The target is the J domain of the Co-chaperone protein HscB homolog from Colwellia psychrerythraea. Structures and outcomes alike are computed by a structure prediction model, and no experiment has yet checked them.

Target sequence: NYFQLFNIEVSFDVDLQQLSSSYQTLQKTVHPDKFAHASEQEQRIAVQKSAQINDAYQTLKNPLQRAEYILVQ
Starting nanobody, numbered sequentially along the chain: EVQLVESGGGQVETGGSLRLSCQASGSTFSKIDMAWFRQRPGKEREFVATIWSPGDMTTYGSSVKGRFTISRDNAKSTVYLQMNSLKPEDTAVYYCYAFLDGSESWGQGTQVTVSS

This is the structural model for those sequences.
């Protein structure tokens, strides 16, 4: 789930600084320039992972989207 | 399903510019993550640029950073790739790529040819 992705506790109340720091760290690990020499499949996977990390971040940083996500889970 | 149509390819001299467009069919375009890939002669498709929803985060391949700019117009359901300072090694078929809800879609490609 999105909270596990950022290694934070499931909560309606989220430390936005901690969330932002986790987001930046994760994006560095999935978008290294080294994938410029990787196969097409590896590059597509990196793009997909980066998109998923961004979608999760946008969801959890917004209080209404965060609450909706928690209640659906 | 997202359907993608590229346009704007053509022939241009070294140092020139082209603007590629990719129009998507979908009522929730602002939620679609978009990218450009390209396939140079004799090579696999390779990553060029991404623009994530809602449109404020971009990433570039190292070979195009500083020369290419990806942007989007959510009202027109369109992603653009502005290519400046073009080089012969930029000659390729450029593919639009979309990712939404775990599904990926590709356009048919548009040819860009950069002559010396």
């Amino acid at each position: 789930n999105y909270f596990q992705l950022f290694n934070i506790e499931v909560s309606f109340d989220v430390d936005l600084q901690q969330l932002s720091s986790s987001y930046q760290t994760l994006q560095k690990t999935v978008h290294p320039d080294k994938f410029a020499h990787a196969s097409e499949q590896e590059q597509r996977i990196a793009v997909q992972k980066s998109a998923q990390i961004n979608d999760a971040y946008q969801t959890l940083k917004n209080p209404l989207q965060r609450a909706e996500y928690i209640l659906v889970q | 399903e997202v359907q993608l149509v590229e346009s704007g390819g053509g022939q241009v001299e070294t140092g020139g510019s082209l603007r590629l467009s990719c129009q998507a069919s979908g009522s929730t375009f602002s939620k679609i993550d978009m990218a450009w890939f390209r396939q140079r002669p004799g090579k696999e498709r390779e990553f060029v640029a991404t623009i994530w929803s809602p449109g404020d985060m971009t990433t570039y391949g190292s070979s195009v950073k500083g020369r290419f700019t990806i942007s989007r117009d959510n009202a027109k359901s369109t992603v653009y790739l502005q290519m400046n300072s073009l080089k012969p090694e930029d000659t390729a078929v450029y593919y639009c790529y979309a990712f939404l809800d775990g599904s990926e879609s590709w356009g048919q490609g548009t040819q860009v040819t950069v002559s010396s």

### M to I at position 57

M57 lies in CDR2 of the binder, where its side chain packs against Y23 of the target. The first mutant replaces it with isoleucine. Predicted annotation for M to I at position 57: affinity-neutral. The starting nanobody therefore remains the working design. I57 makes only slight contact with Y23 and N54 of the target. Both side chains are uncharged and hydrophobic, which may be why so little changes.

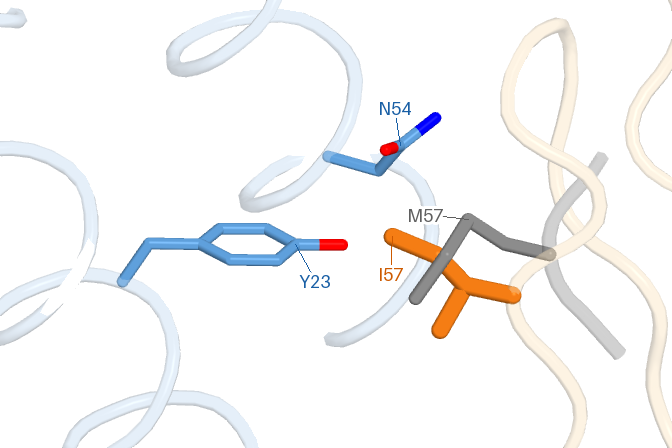
M to I at position 57, with target residues Y23 and N54; the old side chain is gray, the new one orange and the target's residues blue. Throughout, dashed lines are the polar contacts of just the one model drawn; the discussion ignores those that don't recur across predictions.

### W to L at position 52 with E to Y at position 104

This mutant carries two swaps. W52, in CDR2, packs on S50, A51 and N54 of the target. E104, in CDR3, forms a salt bridge with the target's R44 and a hydrogen bond to its Q48. Introducing the pair into the binder is predicted to decrease its affinity for the target, and by a large margin, so neither swap is kept. The model does not settle on a reliable placement for the mutant, so no new contacts can be read. The loss cannot be divided between the two swaps from this result alone.

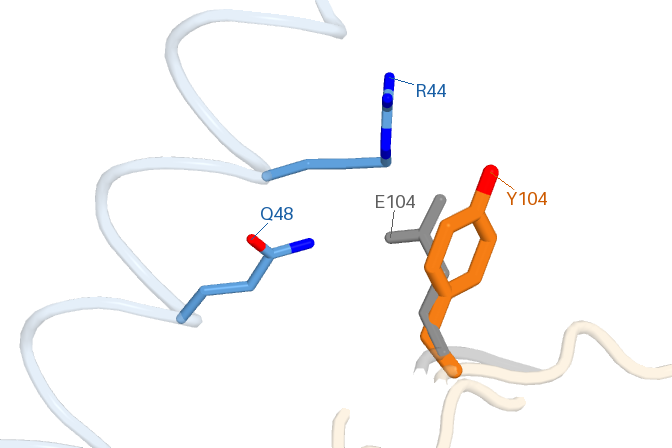
E to Y at position 104, laid onto the earlier design's pose, with target residues R44 and Q48.

### E to Y at position 104

Here the CDR3 swap stands alone, and W52 is left in place. E104 again starts from its salt bridge with R44 and its hydrogen bond to Q48 on the target. The swap, when placed in the working design, is predicted to shift binding unfavorably, again by a large margin, and it is dropped. Once more there is no trustworthy pose. A likely reason is that tyrosine puts a bulky, uncharged ring where a carboxylate had paired with the positive charge of R44. This swap is damaging by itself, while the effect of leucine at position 52 remains unresolved.

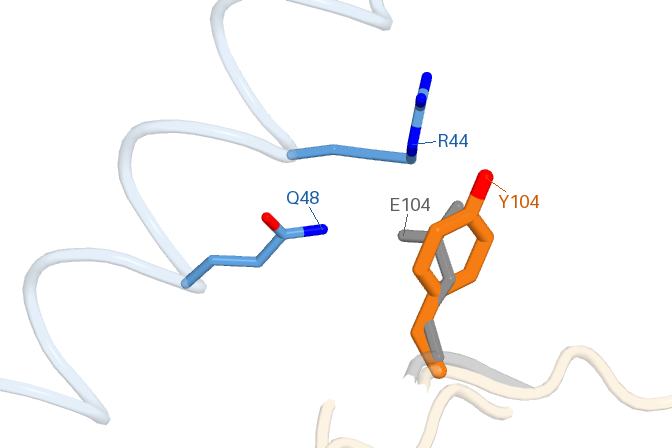
E to Y at position 104, laid onto the earlier design's pose, with target residues R44 and Q48.

### F to L at position 99 with D to G at position 101

Both swaps fall in CDR3. F99 packs on Q48 and A51 of the target, whereas D101 has no lasting contact with it. The double mutant is set against the working design, and its binding to the target is predicted to be superior, a plain gain. Both swaps are carried forward. L99 packs on the target's V47 and Q48, and the binder's D33 no longer sits close to the like-charged D55 of the target. Leucine's smaller hydrophobic side chain may suit this patch better, but the two swaps were not separated, so neither can claim the gain.

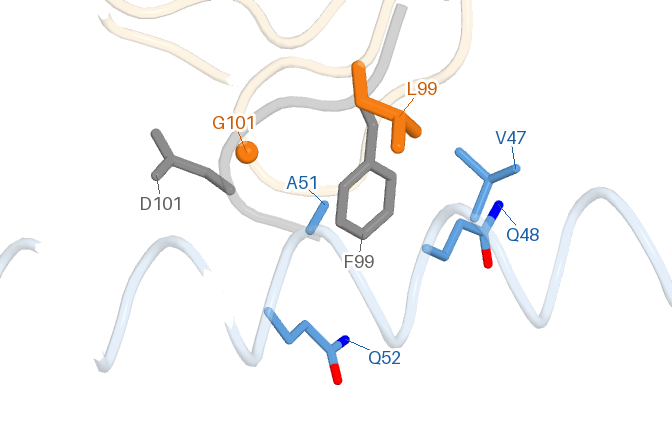
F to L at position 99 and D to G at position 101, with target residues V47, Q48, A51 and Q52.

### S to E at position 53 with E to N at position 104

S53, in CDR2, offers a backbone hydrogen bond to N54 of the target, and E104 holds its salt bridge with R44 and hydrogen bond to Q48. This mutant changes both residues. Predicted annotation for the pair: affinity-neutral. The working design stands. The binder now sits differently on the target: E53 has no steady contact, while N104 hydrogen-bonds to Q27 and S50. Asparagine lacks the charge to pair with R44, but it is small and polar, and may find other partners where tyrosine could not. Because the pose moves, the result says little about either position in the original arrangement.

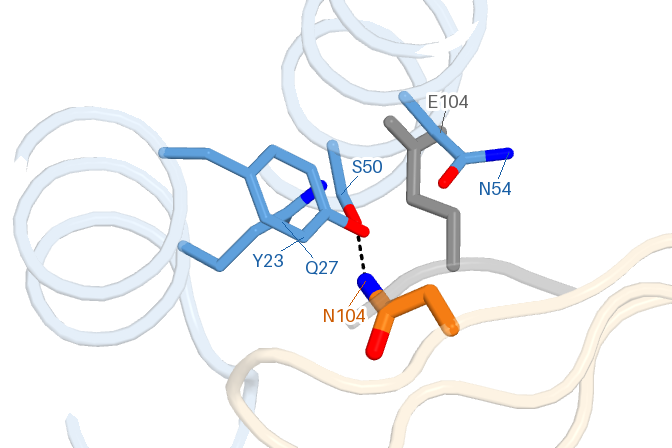
E to N at position 104, with the old binder laid onto the new pose and target residues Y23, Q27, S50 and N54.

### M to F at position 57

The next mutant returns to M57 and its packing on the target's Y23, this time introducing phenylalanine. The swap is predicted to increase the binder's affinity for the target, a plain improvement, and F57 enters the working design. F57 packs on both Y23 and Q27. Elsewhere the changes are mixed: E44 and R45 of the binder gain contacts with the target's E40, but F47 loses its packing on Q43 and V47, Y97 no longer packs on R44, and the binder's D33 is again close to D55. The larger aromatic side chain probably helps by covering more of the target's surface.

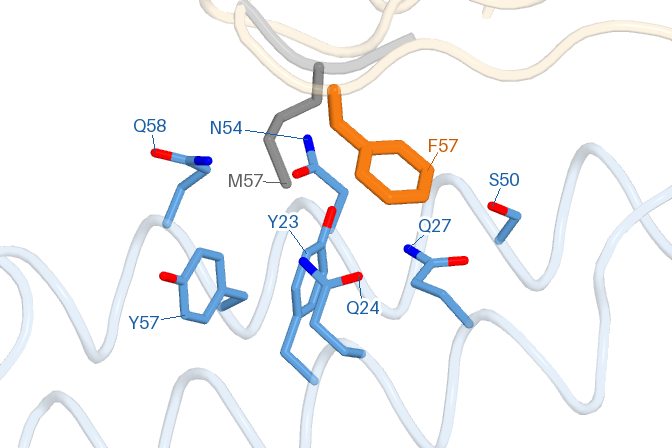
M to F at position 57, with target residues Y23, Q24, Q27, S50, N54, Y57 and Q58.

### D to N at position 33

D33 of the binder, in CDR1, packs on A51 of the target but lies near D55, which is also negatively charged. The mutant puts asparagine here. The swap, when placed in the working design, is predicted to shift binding favorably, again by a plain step, and N33 is carried forward. It keeps the packing on A51 and adds hydrogen bonds to N54 and D55, while L99 regains contact with A51. The inference is simple: asparagine has nearly the same size but no charge, so repulsion gives way to hydrogen bonding.

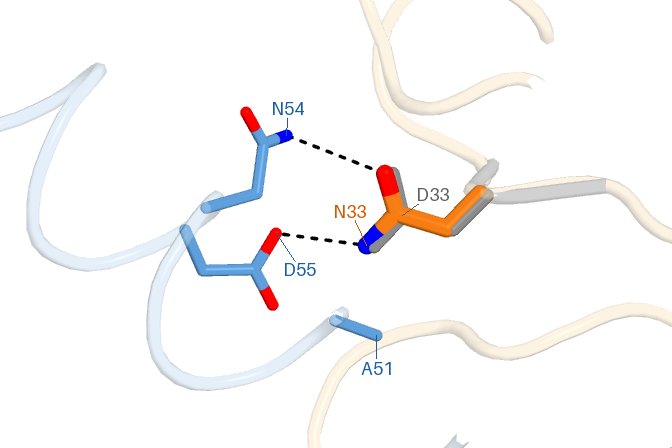
D to N at position 33, with target residues A51, N54 and D55.

### S to A at position 53

S53 meets the target through its backbone, which hydrogen-bonds to N54. The alanine mutant removes the side-chain hydroxyl. Set against the working design, its binding to the target is predicted to be indistinguishable, and S53 stays. A53 makes the same backbone hydrogen bond to N54. Since the contact never depended on the side chain, losing a small polar group probably costs little.

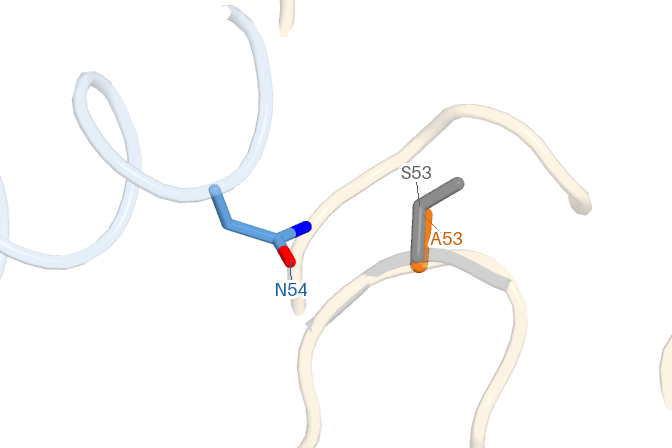
S to A at position 53, with target residue N54.

### P to A at position 54

P54, next along CDR2, only grazes Q58 of the target. The mutant replaces it with alanine. Predicted annotation for P to A at position 54: affinity-reducing, a plain loss, so proline is retained. A54 touches Q58 just as lightly. The differences lie around it: S53 exchanges its backbone hydrogen bond to N54 for one from its side chain, Y97 packs on R44, and F57 loses its packing on Y23. That last loss may account for the drop, although the direct contacts of position 54 do not.

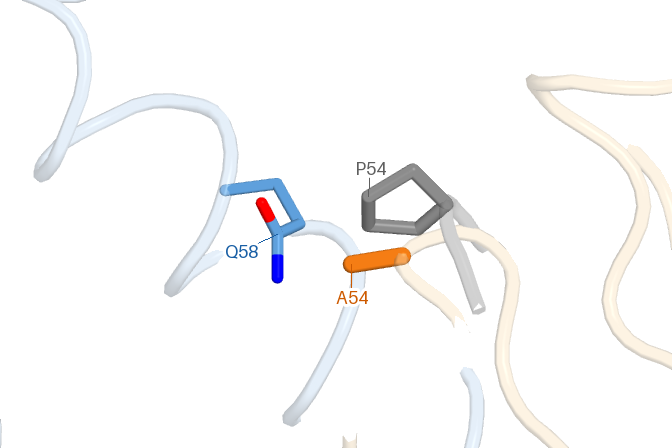
P to A at position 54, with target residue Q58.

### P to T at position 54

The same proline, with its slight contact to the target's Q58, is now swapped for threonine. Introducing threonine is predicted to decrease the binder's affinity for the target, and the loss is large; P54 stays. T54 itself packs more fully on Q58, and F47 and Y97 of the binder gain packing on Q43 and R44. Against this, the backbone hydrogen bond from S53 to N54 disappears, as does the packing of F57 on Y23. These losses may matter, but the contacts do not explain why threonine fares so much worse than alanine.

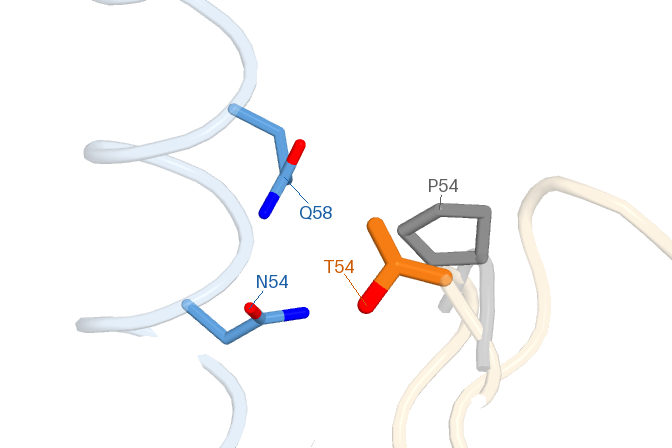
P to T at position 54, with target residues N54 and Q58.

### F to E at position 57

F57 packs on Y23 and Q27 of the target, and this mutant gives the position a negative charge. The swap, when placed in the working design, is predicted to shift binding unfavorably, a plain loss, and F57 remains. E57 hydrogen-bonds to Y23 and still packs on it, but contact with Q27 is gone; Y97 gains packing on R44. The new hydrogen bond evidently does not compensate in the model, perhaps because a charged side chain is a poor substitute for an aromatic one in this packed spot.

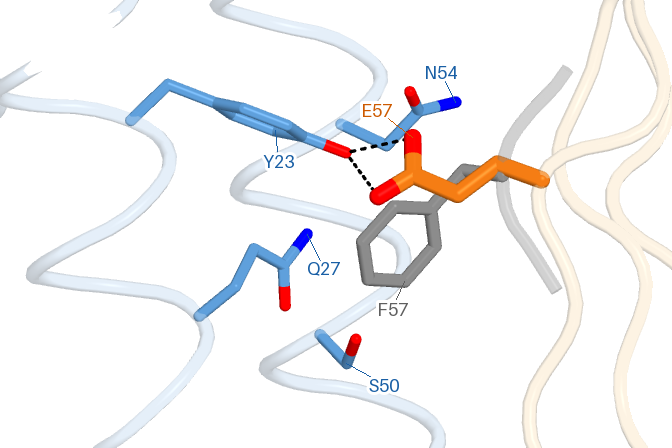
F to E at position 57, with target residues Y23, Q27, S50 and N54.

### Y to F at position 97

Y97, in CDR3, packs on V47 of the target and hydrogen-bonds to Q48. The phenylalanine mutant keeps the ring and removes the hydroxyl. Set against the working design, its binding to the target is predicted to be indistinguishable, and Y97 is kept. F97 has only marginal contact with V47, and the binder's T50 stops packing on that residue. G102, however, supplies a backbone hydrogen bond to Q48, which may offset the one lost.

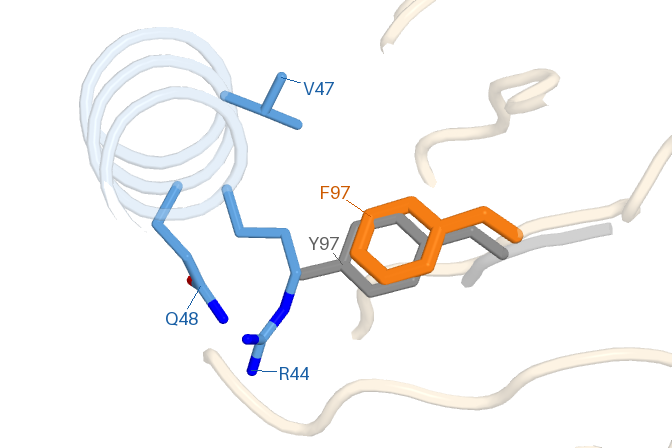
Y to F at position 97, with target residues R44, V47 and Q48.

### Y to R at position 97

This mutant places arginine at the same position, where Y97 packs on V47 and hydrogen-bonds to Q48 on the target. Predicted annotation for Y to R at position 97: strongly affinity-reducing. Tyrosine stays in the working design. No dependable pose emerges, so the new side chain's contacts are unknown. Arginine brings a positive charge into a region that already holds the target's R44, and repulsion between the two is a plausible cause.

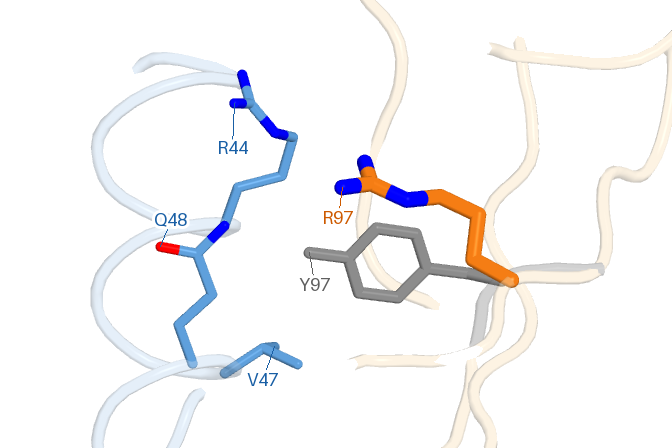
Y to R at position 97, laid onto the earlier design's pose, with target residues R44, V47 and Q48.

### P to D at position 54 with L to Q at position 99

The double mutant combines a CDR2 swap at P54, which lightly touches Q58 of the target, with a CDR3 swap at L99, which packs on V47, Q48 and A51. Introducing both is predicted to decrease the binder's affinity for the target by a large margin, and both are discarded. The model gives no confident placement. Exchanging a hydrophobic leucine for polar glutamine could weaken the packing on V47 and A51, but position 54 has already proved sensitive, so the share of each swap is unknown.

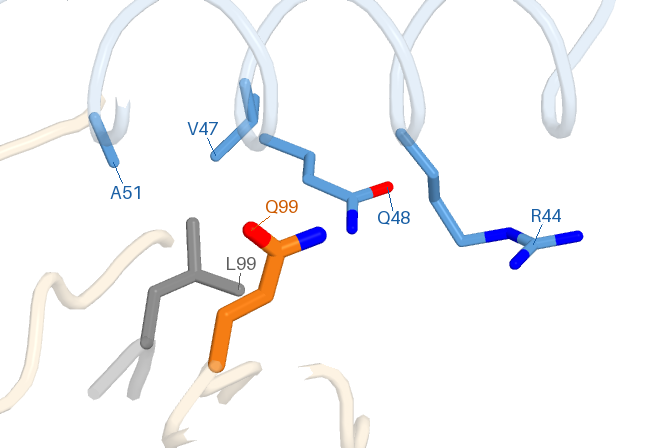
L to Q at position 99, with target residues R44, V47, Q48 and A51.

### T to S at position 50 with S to I at position 53

Both swaps lie in CDR2. The binder's T50 packs on V47 of the target, and S53 makes its backbone hydrogen bond to N54. Together, when placed in the working design, they are predicted to shift binding favorably, a plain gain, and both are carried forward. The binder's S50 has no steady contact with the target, while I53 preserves the backbone bond to N54. N33 loses its hydrogen bond to N54, and L99 its packing on A51. The listed contacts thus do not explain the gain, nor do they show which swap is responsible.

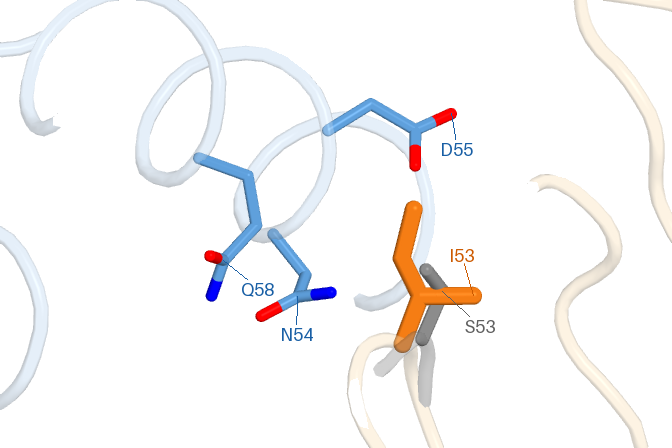
S to I at position 53, with target residues N54, D55 and Q58.

### F to K at position 57

F57 still packs on Y23 and Q27 of the target, and the mutant replaces it with lysine. Set against the working design, its binding to the target is predicted to be far inferior, and F57 stays. The pose is too uncertain to give contacts. As with glutamate, a charged side chain takes the place of a hydrophobic ring, which probably sacrifices the packing on Y23 and Q27.

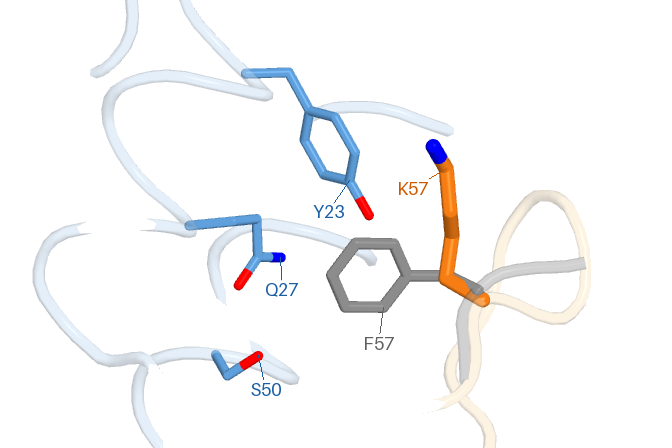
F to K at position 57, laid onto the earlier design's pose, with target residues Y23, Q27 and S50.

### Y to F at position 97, in the updated background

Phenylalanine is placed at position 97 again, now alongside S50 and I53 in the binder. Y97 has the same partners as before, V47 and Q48 of the target. Predicted annotation for Y to F at position 97: affinity-neutral. The working design is unchanged. F97 again only brushes V47, and G102 again gives a backbone hydrogen bond to Q48, while S62 loses its backbone hydrogen bond to the target's D33. The ring without its hydroxyl still seems sufficient.

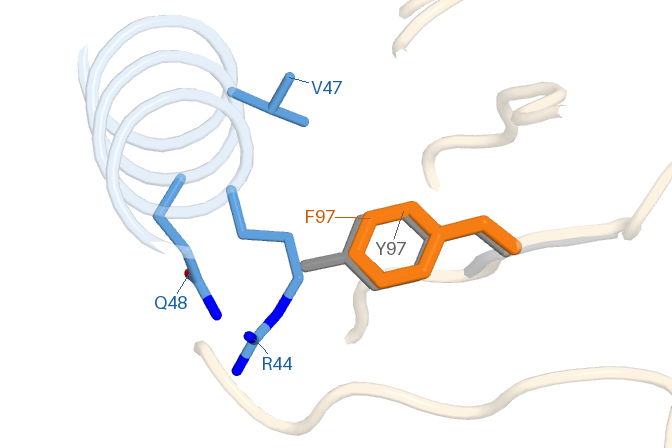
Y to F at position 97 in the updated design, with target residues R44, V47 and Q48.

### F to M at position 57 with T to V at position 59

In this mutant two CDR2 residues change: F57, which packs on Y23 and Q27 of the target, and T59, which packs on H31 and P32. Introducing the pair is predicted to decrease the binder's affinity for the target by a large margin, and neither swap is kept. M57 packs only on Q27, V59 retains both of its contacts, and P54 gains a backbone hydrogen bond to N54. Losing the aromatic packing on Y23 is a likely contributor, but the size of the drop is not fully explained, and a role for valine cannot be excluded.

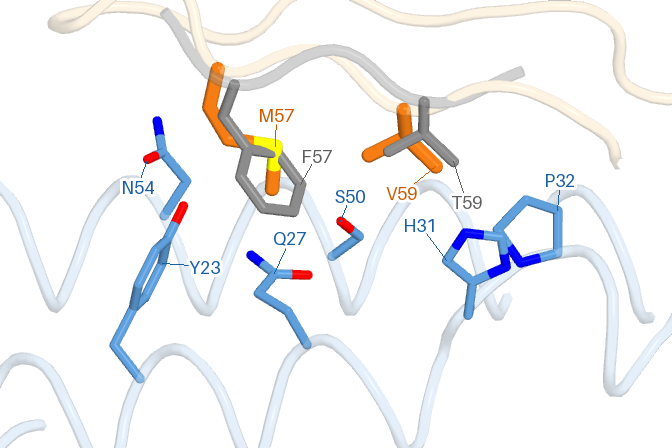
F to M at position 57 and T to V at position 59, with target residues Y23, Q27, H31, P32, S50 and N54.

### The final design

The overall best is the working design that gained S50 and I53. It also carries N33, F57, L99 and G101, and its predicted binding is far better than that of the starting nanobody.

Final nanobody: EVQLVESGGGQVETGGSLRLSCQASGSTFSKINMAWFRQRPGKEREFVASIWIPGDFTTYGSSVKGRFTISRDNAKSTVYLQMNSLKPEDTAVYYCYALLGGSESWGQGTQVTVSS

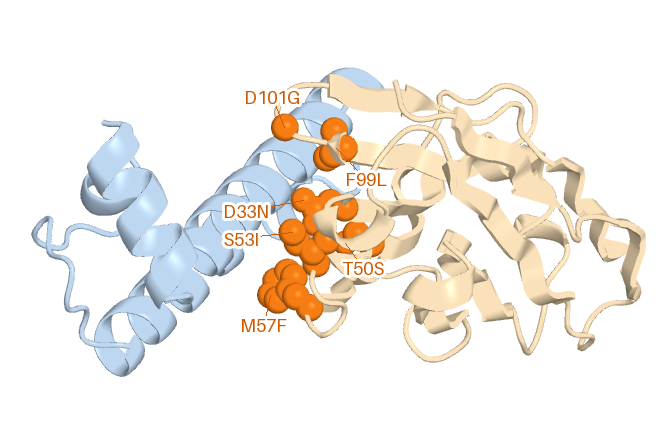
The whole final complex, with the target in pale blue, the binder in pale orange and the side chains that differ from the start shown as orange spheres.

### What this target wants from a binder

The predictions favor a hydrophobic aromatic side chain at position 57, against the target's Y23 and Q27; charge there is consistently unfavorable. At position 33 they favor a neutral, hydrogen-bonding asparagine, which avoids setting a negative charge beside D55. Position 104 is best left as glutamate, paired with R44: tyrosine is strongly disfavored, and asparagine was tolerated only in a shifted pose and alongside another swap.

Position 97 accepts either aromatic ring tried but not arginine, near R44. Leucine at position 99 appears in the better designs, packing on V47 and Q48, though its contribution was never isolated. Proline at position 54 is worth keeping, even though its contacts do not explain why. Position 53 is tolerant, since its backbone makes the contact with N54; isoleucine there came with a gain shared with serine at position 50.

W52, packed against the target's S50, A51 and N54, and R45, in a salt bridge with E40, also anchor the final model, but neither was tested by itself.